Q: The target is succinate dehydrogenase from Rhodobacterales, possibly just one domain of it, and the binder is a 71-residue minibinder.

Target sequence: MKARALALMAALPLTACVGFQDVADQLARQQARTFVNAEVERRFPGLDATPITNCVIDNASAQEIVTIAGGIALGNSDTASTTVSDILQRPATLQCTAGNYLDGLFRGLG

Starting design: FPDKKLSKSEVIAYARAFLKSVNDFVADANAAAASGAAEDPAVREYFRSEGMKYLEELVDFLKNVKKNLAS

How does this design sit on the target?

A: All structures and binding outcomes here are computed predictions, not measurements. Two binder helices lie against a mostly hydrophobic surface. Helix 1 follows the target's helical stretch from Pro91 to Leu109. Helix 2 shares part of that stretch and also reaches Gln89 and a target loop running from Phe44 to Leu47. The starting design is the baseline until a variant improves on it.

Q: What does L55I+L62F do to the interaction?

A: It is predicted to loosen it greatly. In helix 2, Ile55 keeps leucine's contact with target Phe44 and adds Leu88 and Leu94, while Phe62 meets target Leu47 and Tyr101 as Leu62 does. More contact need not mean a better fit. The β-branched isoleucine or the larger ring may be the wrong shape, but the pair doesn't show which.

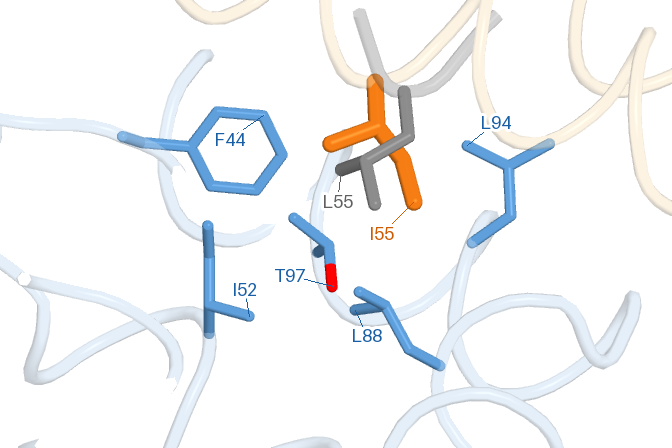
L55I is shown near target Phe44, Leu88 and Leu94, with the old side chain gray, the new one orange and target residues blue. These views use one predicted model apiece and draw its polar contacts as dashes; the text goes by what most predictions agree on, which may be fewer bonds.

Q: Does R48Q+M52F undermine what the baseline does well?

A: No, it keeps pace in the prediction, and the baseline stays. Binder Gln48 still touches target Gln89 but lacks arginine's hydrogen bond to it, and Phe52 leans on Gln89 as methionine does. That hydrogen bond seems dispensable here.

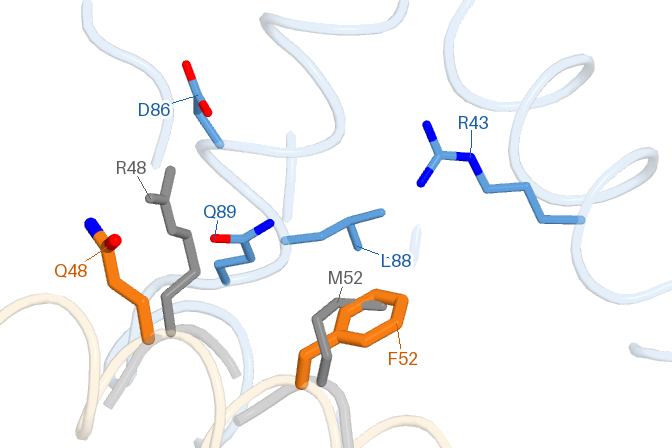
R48Q+M52F is shown with target Asp86, Leu88 and Gln89.

Q: Does binding get better or worse with R48K+G51R?

A: Much worse, the prediction says. Binder Lys48 loses the hydrogen bond and only grazes target Gln89. Arg51, replacing a glycine that hardly reaches target Leu94, hydrogen-bonds to the target's Gln89 backbone and lies against Gln89, Arg90 and Pro91. A long, positive side chain beside Arg90 may bring crowding or repulsion, though neither substitution is isolated.

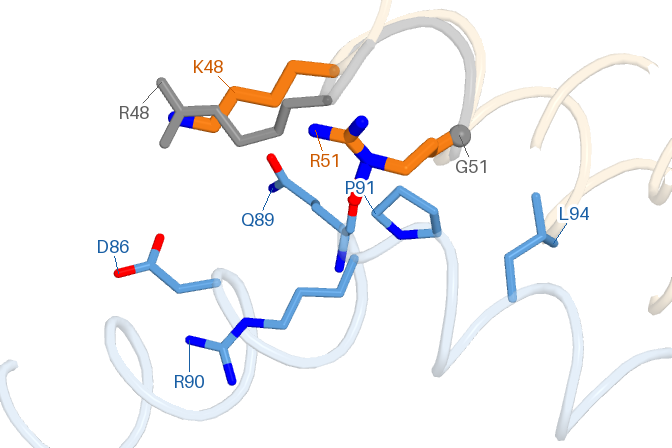
R48K+G51R is shown with target Gln89, Arg90, Pro91 and Leu94.

Q: After K63L, does binding go down?

A: No, predicted binding goes up, and K63L joins the baseline. Lys63 in helix 2 hydrogen-bonds to the backbone of target Pro45, whereas leucine rests against Gly46 and Leu47 in the same loop. Covering this nonpolar patch is plausibly worth more than a hydrogen bond that competes with water.

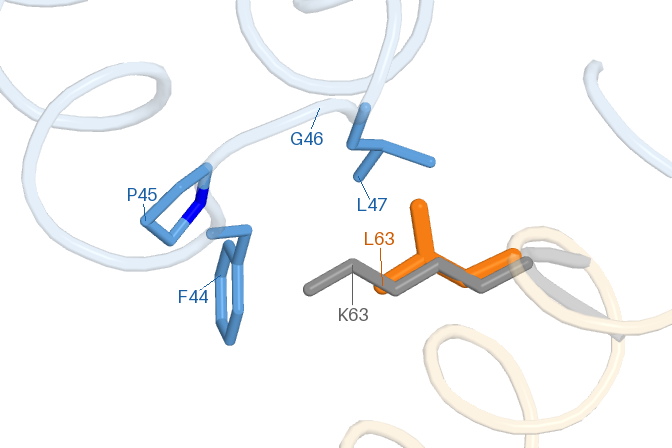
K63L is shown beside target Phe44, Pro45, Gly46 and Leu47.

Q: Would F61A make a stronger or a weaker candidate?

A: Weaker, as modelled. Phe61 in helix 2 covers target Leu102 and Leu105, and alanine makes no lasting target contact. Removing the ring probably leaves a gap in the hydrophobic interface, so Phe61 stays.

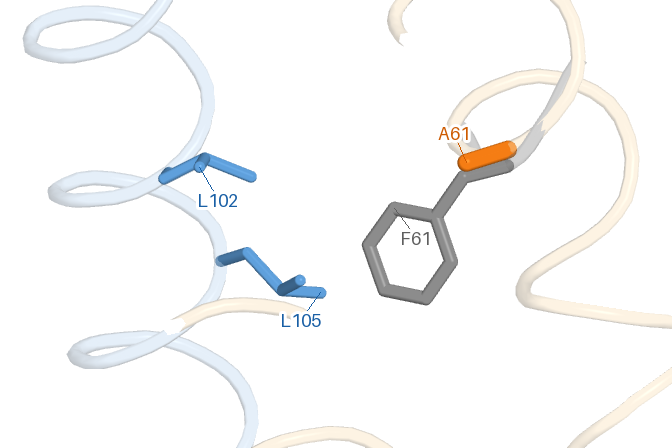
F61A is shown with target Leu102 and Leu105.

Q: How does Y46F affect the interaction?

A: The predicted interaction holds, with no gain to carry forward. Binder position 46, in helix 2, has no stable target contact with either ring, so the lost hydroxyl presumably matters little to the interface.

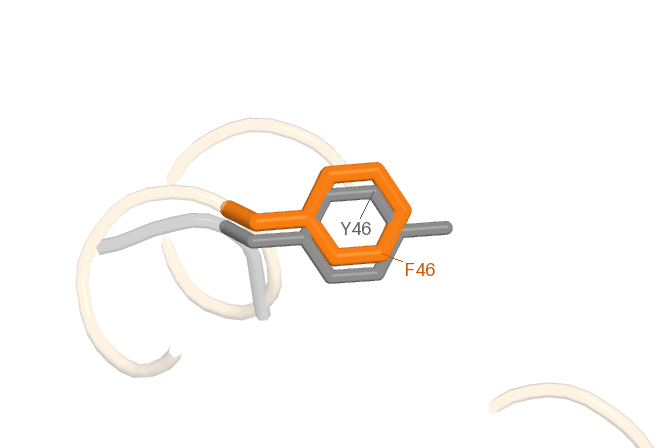
Y46F is shown, with no target residue close enough to draw.

Q: Does S9A+E45Q compromise the baseline?

A: No, it is expected to keep pace, and the baseline is unchanged. One substitution removes a hydroxyl from helix 1 and the other a negative charge from helix 2, but neither position engages the target consistently before or after.

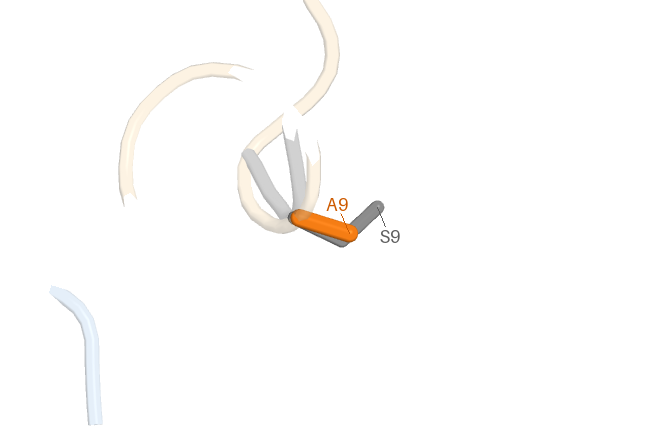
S9A is shown, with no target residue near enough to include.

Q: Does binding improve or decline with R44K?

A: Most likely neither, according to the prediction, so binder Arg44 stays. Lysine preserves the positive charge at this helix 2 position, and neither side chain settles against the target.

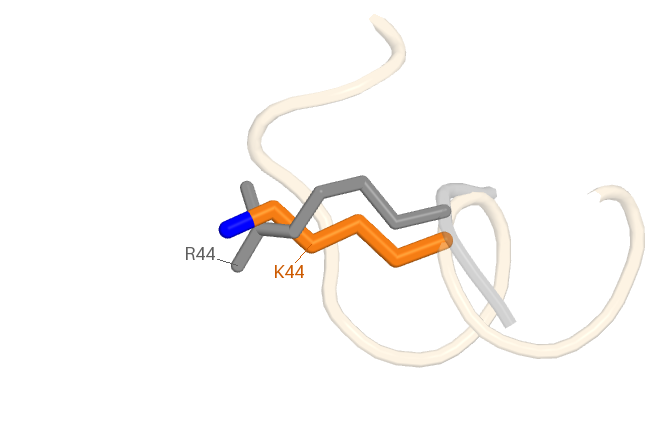
R44K is shown, with no target residue within drawing range.

Q: Does binding drop after L58F+L62Y?

A: Yes, predicted binding drops sharply. Binder Leu58 touches target Thr97, Ala98 and Leu102, and phenylalanine trades Thr97 for Tyr101. Binder Tyr62 keeps leucine's partners, target Leu47 and Tyr101. Some contacts form elsewhere, but binder Arg16, Val22 and Phe61 lose target Phe106, Ala98 and Leu102, respectively. The larger rings may be shifting the helices out of a close fit.

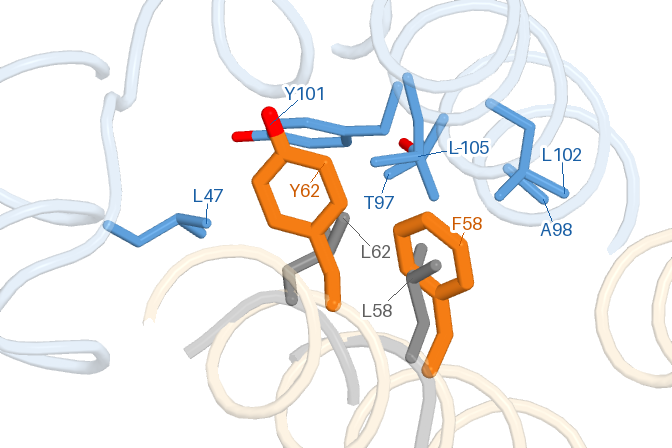
L58F+L62Y is shown among target Leu47, Thr97, Ala98, Tyr101 and Leu102.

Q: Is L58F+L63Y a stronger or a weaker candidate?

A: Weaker, it seems from the prediction. Binder Phe58 adds target Tyr101 to leucine's contacts. Binder Tyr63 keeps target Leu47, exchanges Gly46 for Phe44 and Pro45, and hydrogen-bonds to the Pro45 backbone. Meanwhile binder Val22, Leu55 and Val59 lose target Ala98, Phe44 and Leu47, respectively. Both variants containing L58F fare poorly, which casts suspicion on that ring without isolating it.

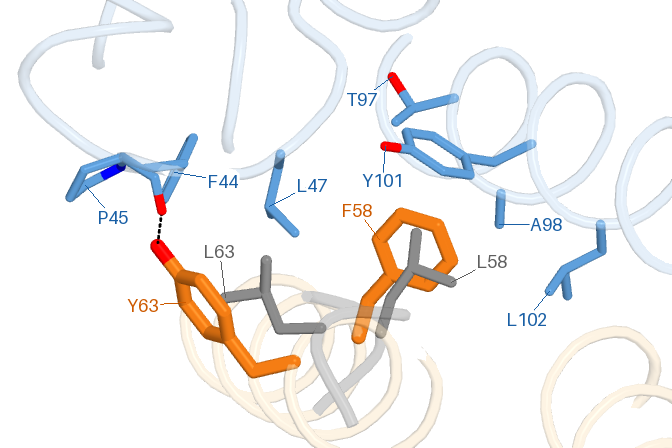
L58F+L63Y is shown with target Phe44, Pro45, Leu47, Ala98 and Tyr101.

Q: What happens to the interaction with I12L+G51T?

A: It is predicted to tighten greatly, and both substitutions enter the baseline. Leu12 in helix 1 keeps isoleucine's partners, target Phe106 and Leu109. Thr51 reaches target Gln89, Arg90 and Leu94, where glycine offers almost nothing, and binder Arg48 gains a salt bridge to target Asp86. A compact polar side chain may fill empty space at position 51, although the result belongs to the pair.

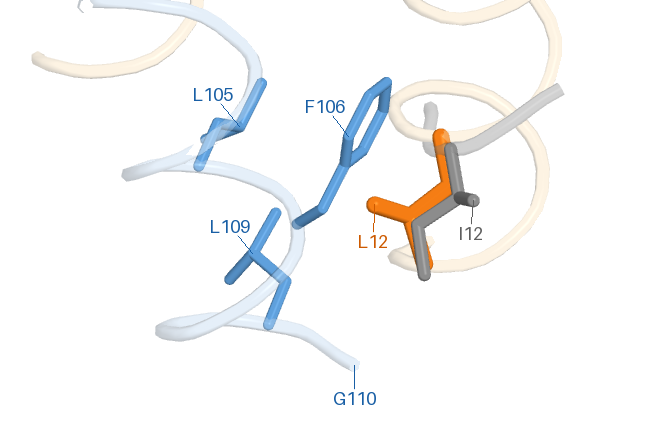
I12L is shown with target Leu105, Phe106 and Leu109.

Q: Does L69P+A70P undermine the baseline's strengths?

A: No, it builds on them in the prediction, and both prolines are carried forward. In the binder's terminal loop, the contact with target Leu109 passes from position 69 to Pro70. Binder Val11 and Ala15 pick up target Leu105 and Leu102, respectively, while binder Leu19 loses Leu102 and Lys8 loses a hydrogen bond to the target's Leu109 backbone. Prolines restrict backbone motion and may steady this tail.

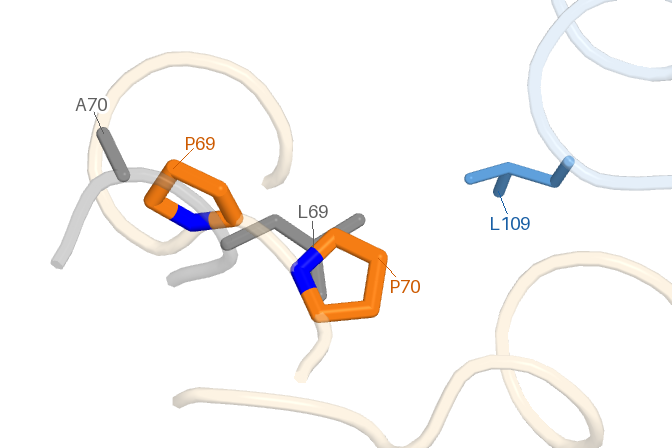
L69P+A70P is shown beside target Leu109.

Q: Would the T51N variant bind the target more tightly or less?

A: Probably neither, as computed, so Thr51 stays. In this baseline, threonine hydrogen-bonds to the backbone of target Gln89. Asparagine bonds to the target's Leu88 backbone instead and still touches Gln89 and Leu94, though not Arg90. Either modest polar side chain appears to suit the site.

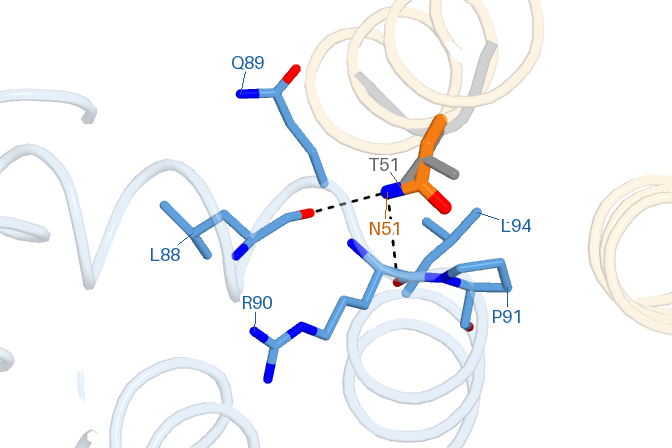
T51N is shown with target Leu88, Gln89, Arg90 and Leu94.

Q: With R48Q alone, does binding fall?

A: No, predicted binding stays level, and the baseline keeps Arg48. Glutamine remains against target Gln89 but gives up both the hydrogen bond to it and the salt bridge to target Asp86. Such polar links may add little because water satisfies the same groups in the unbound proteins.

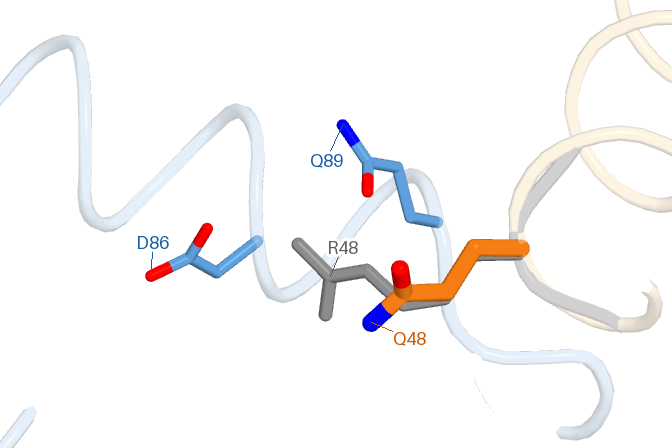
R48Q is shown with target Asp86 and Gln89.

Q: Would L12I+A15G be stronger or weaker?

A: Neither; it is modelled as about equivalent and is not adopted. In helix 1, Ile12 only brushes target Phe106 and Leu109, and Gly15 retains little of alanine's contact with target Leu102 and Phe106. Binder Leu19 regains Leu102, perhaps compensating. Tolerating isoleucine again hints that G51T matters more in I12L+G51T, though A15G clouds the comparison.

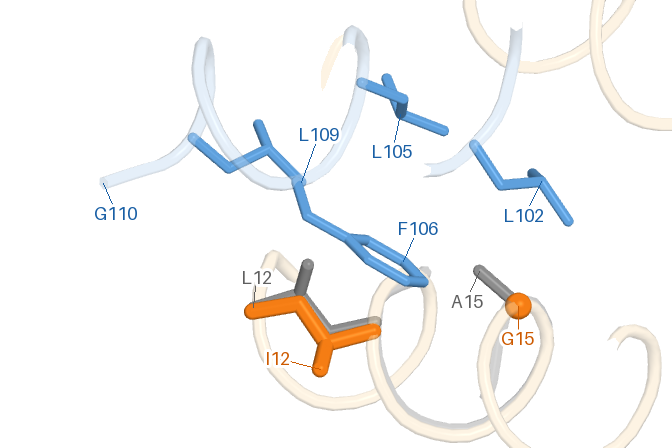
L12I+A15G is shown with target Leu102, Phe106 and Leu109.

Q: What does R16H do to the interaction?

A: Nothing notable is predicted, so Arg16 remains in helix 1. Both side chains lie against target Phe106, suggesting that this contact needs some surface to rest on more than it needs arginine's charge.

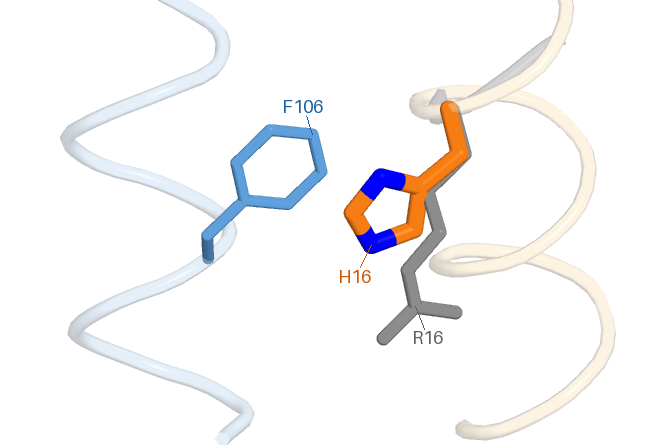
R16H is shown beside target Phe106.

Q: Does L19V+P70K undercut the baseline?

A: Yes, it is predicted to weaken binding. In helix 1, Leu19 touches target Ala98, whereas valine meets Leu102 and Phe106, and binder Val22 also loses Ala98. Lys70 drops proline's contact with target Leu109, although binder Lys8 regains its hydrogen bond there. Valine's lower helix propensity or a looser tail could be responsible.

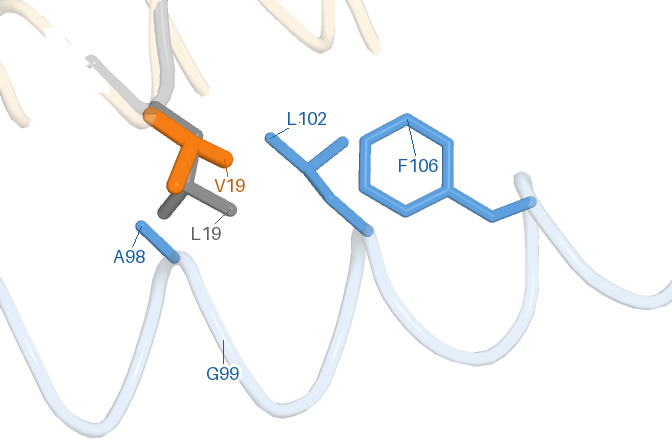
L19V is shown with target Ala98, Leu102 and Phe106.

Q: Which design is best overall?

A: The one carrying I12L+G51T+K63L+L69P+A70P, which is predicted to bind far better than the start and has a confidently modelled interface.

Final design: FPDKKLSKSEVLAYARAFLKSVNDFVADANAAAASGAAEDPAVREYFRSETMKYLEELVDFLLNVKKNPPS

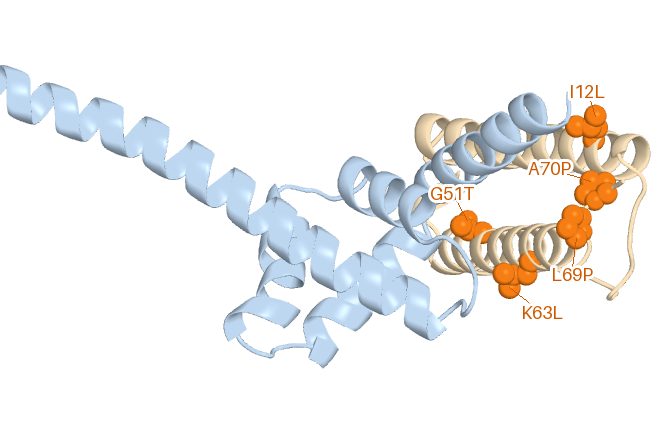
The whole final complex is shown with the target pale blue, the binder pale orange and side chains that differ from the start as orange spheres.

Q: What does this target want from a binder?

A: The predictions favor a closely fitted hydrophobic face. Binder Val11, Leu12, Ala15, Leu19, Val22, Phe25 and Val26 line the target from Pro91 to Leu109. On helix 2, the predictions favor a large nonpolar side chain such as Phe61 over target Leu102 and Leu105, and leucine rather than lysine at 63 against the target loop. Leucine is also the safer choice at binder positions 19, 55, 58 and 62. A compact polar residue at 51, threonine or asparagine, appears to suit the area around target Gln89, and paired prolines at 69 and 70 suit the tail beside target Leu109.

Binder position 48 accepts glutamine, 16 accepts histidine, and 9, 44, 45 and 46 tolerate mild changes. The predictions argue against alanine at 61. From paired substitutions only, they also discourage aromatic rings at 58, 62 and 63, β-branched residues at 19 and 55, arginine at 51 with lysine at 48, and lysine at 70. Here they appear to reward side chains that fit more than extra contacts or hydrogen bonds.